Shaping a nanobody against a Nocardia ADP ribosyltransferase domain-containing protein

The target, a protein from an unclassified Nocardia, or possibly one domain of it: MVMRDNPHVVDADNEDDAFQTTRLADTALTSQDHSLLTSEESGAIRAYAYNYFEQINAALWDGGERSPLVARYIDLIRSGLAKYPLPEPVRVTREAVAADFDIFDEGSADALVEEEIRHRGFMSTCGLAYPPRSIRHRPAVIVDLIVPTGTPALRLGDLATVKEEREVLLIDARSYFISGVDWG

The starting binder, a nanobody: EVQLQASGGGFVQPGGSLRLSCAASGSTLSSSITGWFRQAPGKEREFVSAIKDGKGTTSYYADSVKGRFTISRDNSKNTVYLQMNSLRAEDTATYYCAPMPTDGPASRYRYWGQGTQVTVSS

This is the structural model for those sequences.
Amino acid sequence: MVMRDNPHVVDADNEDDAFQTTRLADTALTSQDHSLLTSEESGAIRAYAYNYFEQINAALWDGGERSPLVARYIDLIRSGLAKYPLPEPVRVTREAVAADFDIFDEGSADALVEEEIRHRGFMSTCGLAYPPRSIRHRPAVIVDLIVPTGTPALRLGDLATVKEEREVLLIDARSYFISGVDWG
Amino acid sequence: EVQLQASGGGFVQPGGSLRLSCAASGSTLSSSITGWFRQAPGKEREFVSAIKDGKGTTSYYADSVKGRFTISRDNSKNTVYLQMNSLRAEDTATYYCAPMPTDGPASRYRYWGQGTQVTVSS
């Protein structure tokens, strides 16, 4: 297998109206008022962003028994995010490992088109057009995602560990449809 | 973050071979994907090879090493290997192994370890 330049996994072949009319989440969500969160909800979200995302998401993916703390954090994050249903569709991005999608060439990337992917955990995304990049993700895919109105999602702002990453946290247990892949 | 330890480096002449090892210390609750990376003096760290655990084992290689390097996994020893054949001076670098994250932004996966030095010289 020959490694190629990073492909983009996109939601929609979306030279179309949806992509062009959808605002980037970092801009669209600037009015979200964090004071709606309780201290416990804010604390759980901070803990997720700092280092608990691994334990929390592993528990959600595995479905097994959870420590009382992890179970409490899941409940608190869900409760907090439920206060922030999106008022409009927003666009978010993330860098992901190509191998996690079983992508190793253009053919395997193209095979994802029209697949539905269940994401059982919370999803950390970026509210900017270009997500943070890391050698640790290489070979990578760039996921460009339109998140529909009503989805519980929060622009983390001061709750984030790395504010420059412009993290937007999406509710757990969602399905995503792959409408297009740009290989290049 | 699961911490992986690379070992097996050394001095070798051009055309020679080495096998590097990558083992977890402690918990094994990491990504199903393990990567090899390298950094030569004065250069940025670069991807070398990766292996994904799964029903079908999938291996990935940078173009510069394809056909010369082979990644493999021995699950009984919880160890990933990088067999490096036909070594060239350009392969001289510190080699690292690390989990490749499947969740969250990569900036929160920061551990690289000490690495293992590979020096290819006549």

The site on the target includes helical F53 and N57, the stretch from V97 to F104, strand residue S124, the I135 to P139 segment, and acidic E165. The binder meets it with its three variable loops, CDR1 to CDR3, and part of its framework. Numbering runs sequentially along each chain, without an antibody scheme.

Every structure and binding effect here is a computational prediction, not a measurement. Each round makes replacements in the parent, the best binder so far.

Problem 1. Binder K52, in CDR2, forms a salt bridge with target D102 and a hydrogen bond to the backbone of target A99. Does K52Q loosen the binder's hold?

Solution. Yes, the predicted hold is greatly reduced, and the parent stays. No reliable bound arrangement emerges. Glutamine can donate hydrogen bonds but is uncharged, so the charge pairing probably matters.

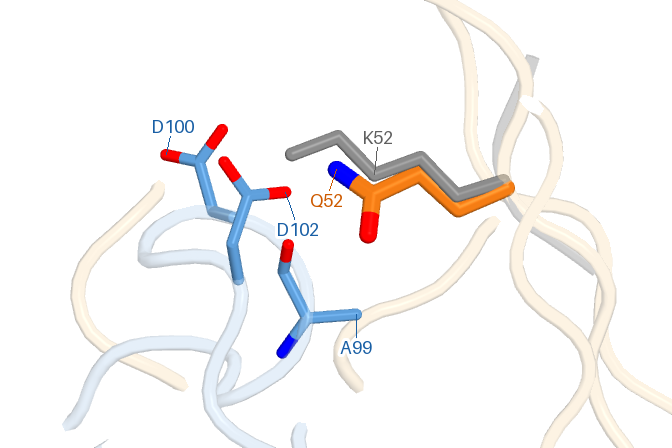
K52Q overlaid on the parent's pose near target A99, D100 and D102, with the old side chain gray, the new one orange and target residues blue. Only one of the repeated predictions is pictured each time, with dashes for its possible hydrogen bonds; the description keeps to bonds found in a majority of the models.

Problem 2. Binder S32 in CDR1 and T58 in CDR2 have no consistent target contacts. Does binding get worse or better with S32N+T58P?

Solution. Better, the prediction says, and this becomes the parent. N32 makes no lasting contact, but P58 rests against target F104. In the framework, Y60 gains packing and a hydrogen bond with target I103, and R45 reaches target I135. Proline suits an aromatic face, although neither replacement is tested alone.

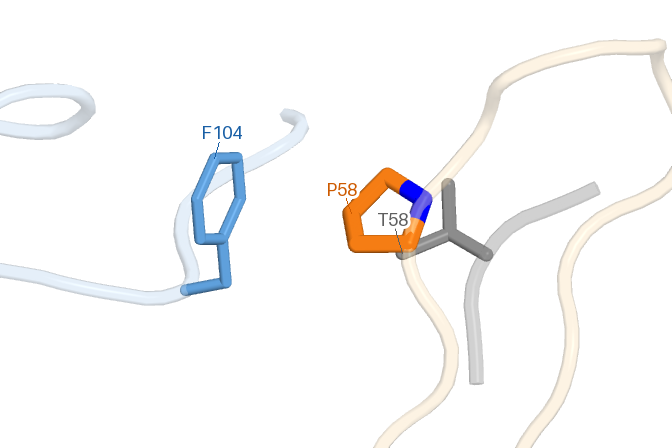
T58P beside target F104.

Problem 3. Binder A98, at the start of CDR3, lies against target R136. Does A98E make a weaker binder?

Solution. Yes, it is predicted to be weaker and is dropped. E98 forms a salt bridge with target R136, but binder P99 loses its backbone hydrogen bond to that arginine. The larger side chain may disturb the local fit more than its charge helps.

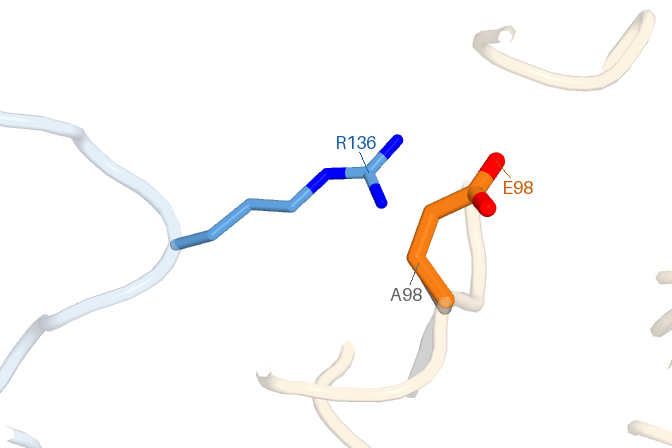
A98E beside target R136.

Problem 4. In CDR3, binder A106 grazes target S134 and H137, and R110 grazes target R136. Is A106N+R110A likely to harm binding?

Solution. Yes, harm is predicted, so the parent stands. N106 packs against target P132 and H137 and hydrogen-bonds to the former's backbone, while A110 remains peripheral. Binder R108 loses touch with target V162, but the contacts offer no clear explanation.

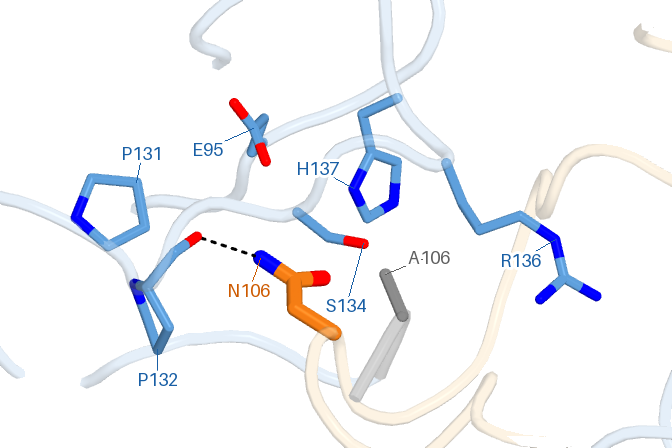
A106N near target P132, S134 and H137.

Problem 5. Binder I33, in CDR1, sits against target V97, A99 and D100. Is I33L an improvement over the parent?

Solution. No, it is a predicted step backward and is discarded. L33 misses target D100, and binder P58 and Y60 lose their contacts with target F104 and I103, respectively. Leucine is the same size as isoleucine but branches farther out, suggesting that shape matters here.

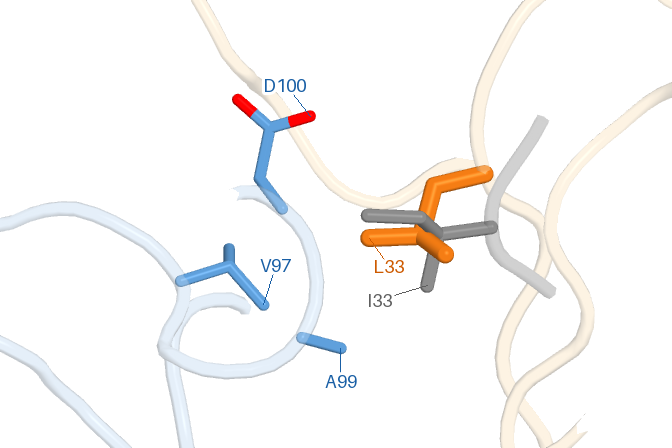
I33L near target V97, A99 and D100.

Problem 6. Binder S30, in CDR1, brushes target E54. Binder D103, in CDR3, touches target N57 and hydrogen-bonds to target W61. Any binding penalty from S30N+D103K?

Solution. Yes, a large predicted penalty, and the parent is kept. The variant has no dependable pose. Lysine reverses the charge and cannot accept a hydrogen bond from tryptophan, a plausible cause, though S30N may contribute.

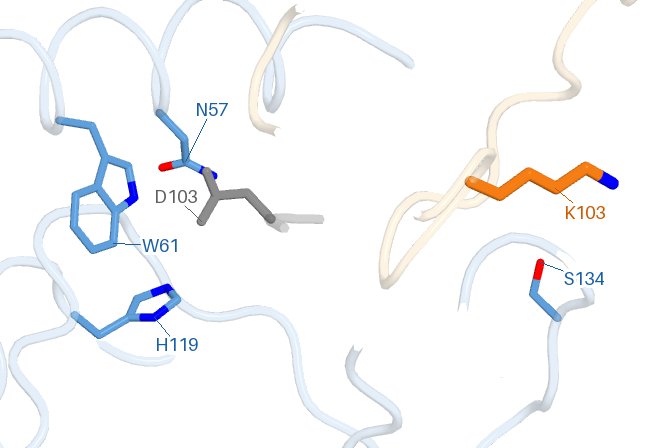
D103K overlaid on the parent's pose near target N57 and W61.

Problem 7. In CDR3, binder A98 contacts target R136 and binder Y109 contacts target F53. Does A98Y+Y109W reduce the hold?

Solution. Yes, the modelled hold falls sharply, and the pair is dropped. The binder cannot be placed with confidence. Both side chains grow, so crowding is possible, with either or both responsible.

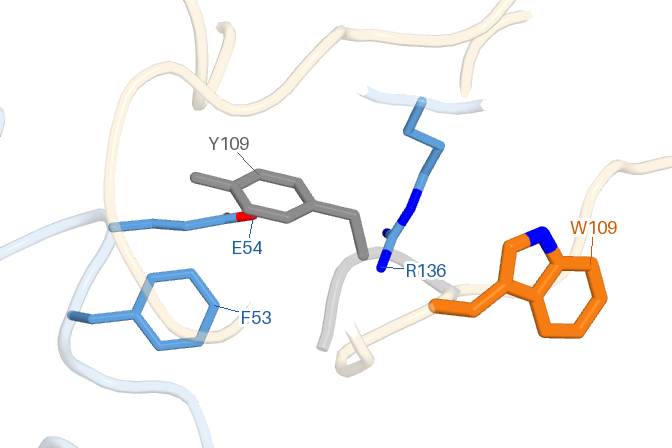
Y109W near target F53, E54 and R136.

Problem 8. Binder I33 touches target V97, A99 and D100, while the backbone of binder P99, in CDR3, hydrogen-bonds to target R136. Is binding worse or better with I33F+P99L?

Solution. Much worse, by prediction, so the parent remains. No trustworthy complex appears. Phenylalanine may be too bulky for this pose, or losing proline may loosen CDR3.

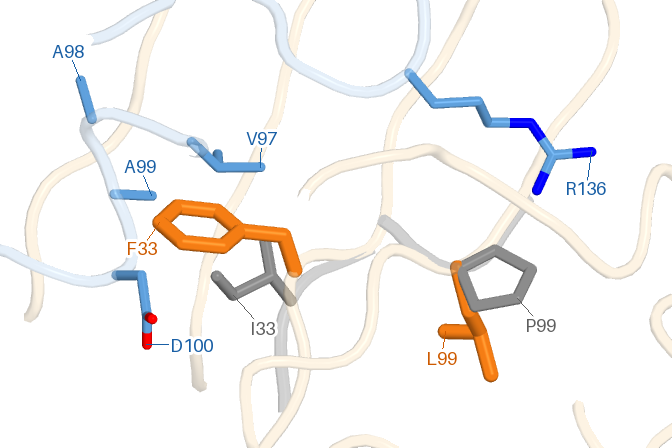
I33F+P99L overlaid on the parent's pose near target V97, A99, D100 and R136.

Problem 9. Binder T102, in CDR3, packs against target D100. Does T102S weaken the binder?

Solution. Not weaker, just about equivalent in the prediction, and the parent stays. S102 keeps the packing and hydrogen-bonds to target D100 and, through its backbone, target R94. Threonine's methyl group seems dispensable, and the added bonds bring no evident gain.

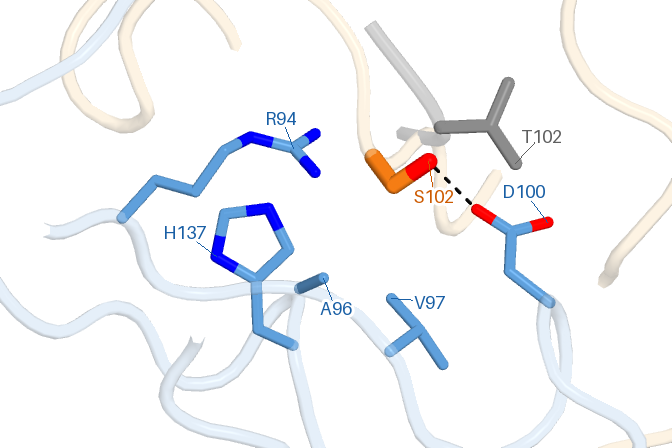
T102S near target R94, V97 and D100.

Problem 10. Binder S30 skims target E54. Binder R108, in CDR3, touches target F53, T161 and V162, hydrogen-bonds to the backbone of target A49, and forms a salt bridge with target E165. Is S30G+R108K likely to be harmful?

Solution. No, it is predicted to be roughly neutral, and it is not adopted. G30 stays marginal, and K108 retains only target F53. Unless G30 compensates, arginine's polar contacts appear to contribute little.

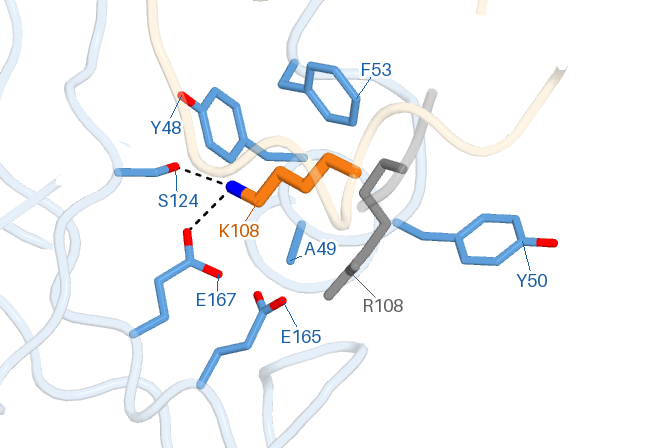
R108K near target A49, F53 and E165.

Problem 11. Binder I33 rests on target V97, A99 and D100, and binder R110 only just reaches target R136. Does I33F+R110E improve on the parent?

Solution. No, it is a long step backward in predicted binding and is set aside. No convincing pose results. Bulk at binder position 33 is again a suspect, but the charge reversal could matter too.

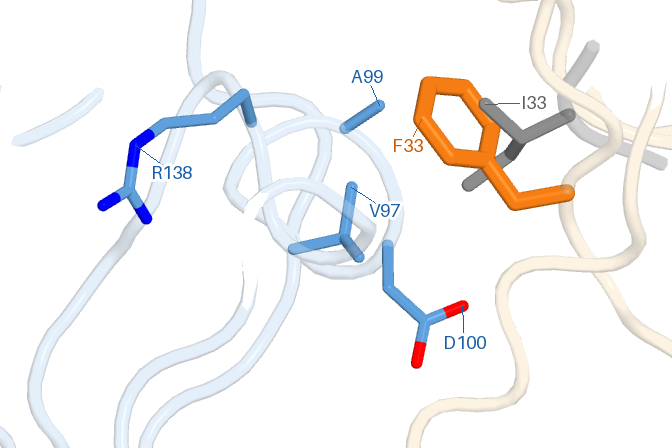
I33F near target V97, A99 and D100.

Problem 12. Binder P99 hydrogen-bonds through its backbone to target R136, which binder R110 lightly touches. Any penalty from P99Y+R110G?

Solution. Yes, a predicted penalty, leaving the parent in place. Y99 keeps the backbone bond, G110 has no stable contact, and binder R108 loses its links to target A49, V162 and E165. Removing proline and adding glycine could each make CDR3 too flexible.

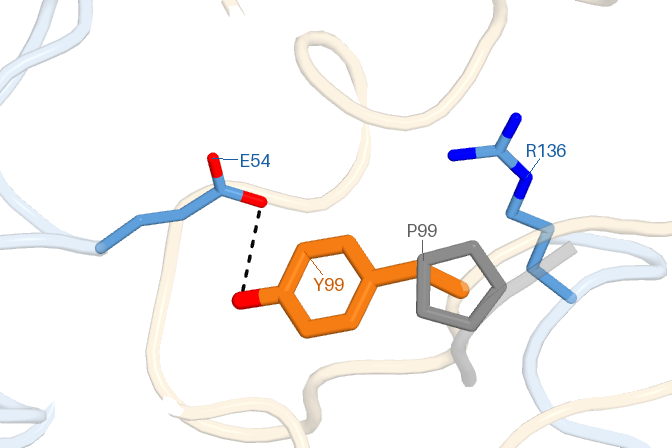
P99Y near target E54 and R136.

Problem 13. Binder S30 is at the fringe of target E54, and binder I33 lies on target V97, A99 and D100. Does S30N+I33D lessen the hold?

Solution. Yes, the predicted hold is far weaker, and the variant is dropped. Its placement is unreliable. Aspartate would put a negative charge beside target D100 and remove nonpolar packing, though S30N cannot be cleared.

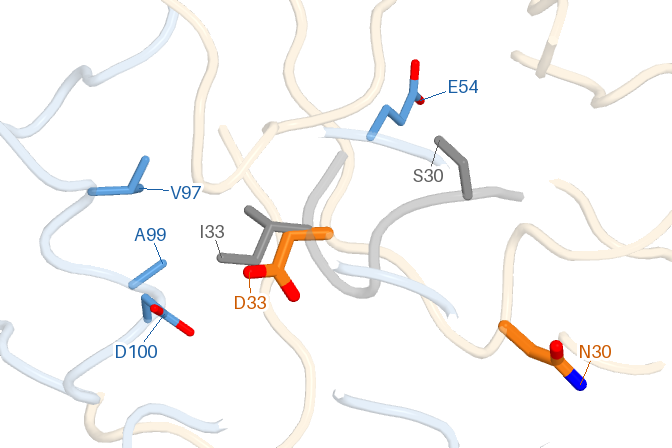
S30N+I33D overlaid on the parent's pose near target E54, V97, A99 and D100.

Problem 14. Binder T34, in CDR1, has no regular target contact, and binder P105, in CDR3, touches target S124. Does binding get worse or better with T34V+P105F?

Solution. Better, according to the prediction, and this is the new parent. V34 stays out of contact, while F105 spreads across target S124, T125, C126, P132, E165 and E167. The ring plausibly fills space that proline leaves open, although V34 might help from within the fold.

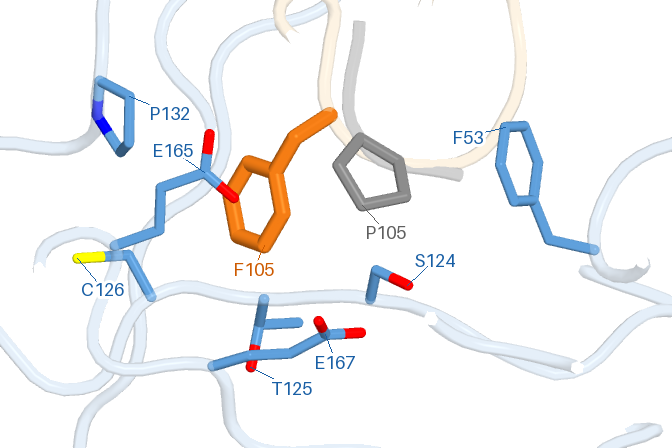
P105F among target S124, T125, C126, P132, E165 and E167.

Problem 15. In this parent, binder I33 contacts target A99 and D100, and binder Y109 contacts target F53. Does I33F+Y109R make a weaker binder?

Solution. No, predicted binding is about equal, and the parent stays. The pose changes, however: F33 lies against target A111 and E115, and R109 finds no steady partner. The tie therefore does not show that phenylalanine fits isoleucine's original place.

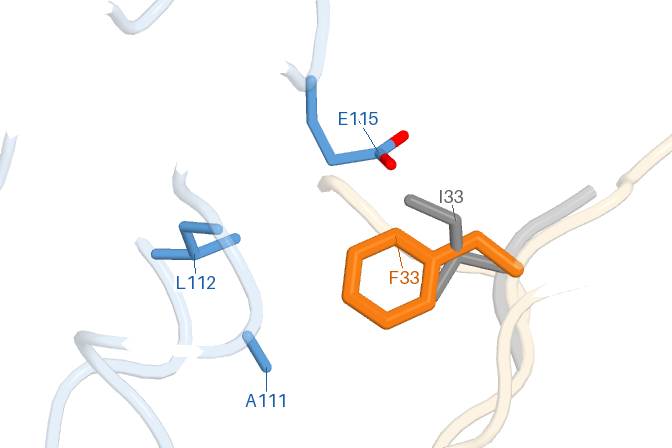
I33F near target A111, L112 and E115, with the parent overlaid on the new pose.

Problem 16. Binder I33 still lies against target A99 and D100. Is I33V likely to harm binding?

Solution. Yes, it is predicted to do harm and is not kept. V33, one carbon smaller, holds target A99 but misses target D100, as leucine does. Isoleucine seems to supply both the reach and the branching for this spot.

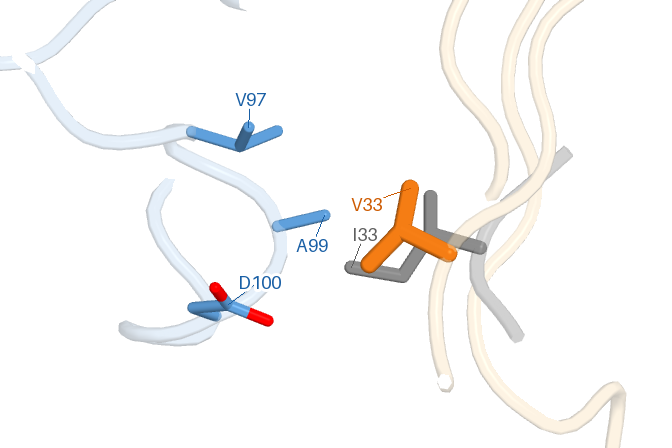
I33V near target V97, A99 and D100.

Problem 17. Binder P101, in CDR3, packs against target R136. Is P101A an improvement over the parent?

Solution. Yes, a predicted improvement, and it is carried forward. A101 keeps the packing, and its backbone hydrogen-bonds to target H137 and the backbone of target R136. Alanine has the backbone NH that proline lacks, which probably enables this pairing. Binder T57 also gains a hydrogen bond to target D102, while binder R108 gives up its bonds to target A49 and E165.

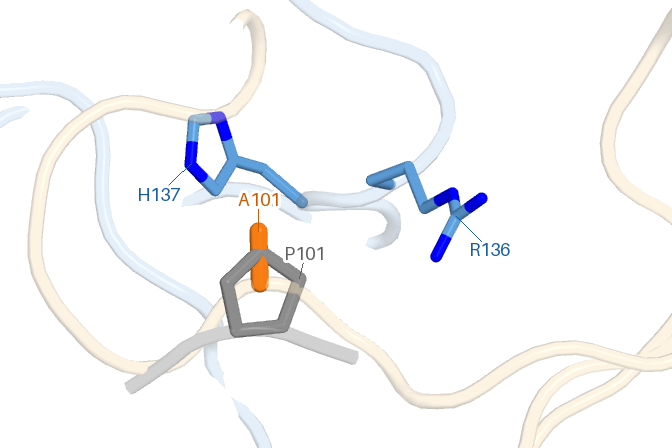
P101A beside target R136 and H137.

The best design overall carries S32N+T34V+T58P+P101A+P105F. It is predicted to bind far better than the start, with a confidently modelled interface.

Its sequence: EVQLQASGGGFVQPGGSLRLSCAASGSTLSSNIVGWFRQAPGKEREFVSAIKDGKGTPSYYADSVKGRFTISRDNSKNTVYLQMNSLRAEDTATYYCAPMATDGFASRYRYWGQGTQVTVSS

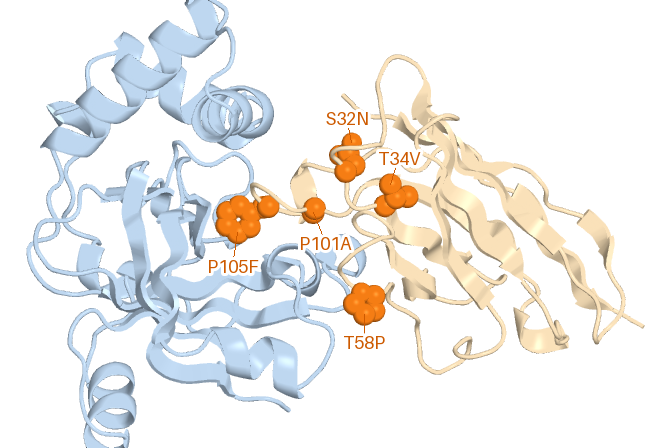
The final complex, with the target pale blue, the binder pale orange and side chains that differ from the start as orange spheres.

The predictions favor a binder that surrounds target I135 and R136 with aromatic side chains, here F37, Y109 and W112, and offers R136 backbone hydrogen bonds from positions 99, 101, 109 and 111. They favor alanine over proline at binder position 101, isoleucine at 33 against target A99 and D100, and a positive lysine at 52 facing target D102. With less certainty, because each arrives with another replacement, they favor proline at 58 against target F104 and a broad aromatic ring at 105 over target S124 and its neighbors.

Binder position 102 appears to accept serine or threonine, and 108 lysine or arginine. The predictions argue against removing the charge at 52, reshaping or shortening the side chain at 33, and placing glutamate at 98. Replacing binder P99, D103 or R110 also looks risky, though only combined replacements support that warning.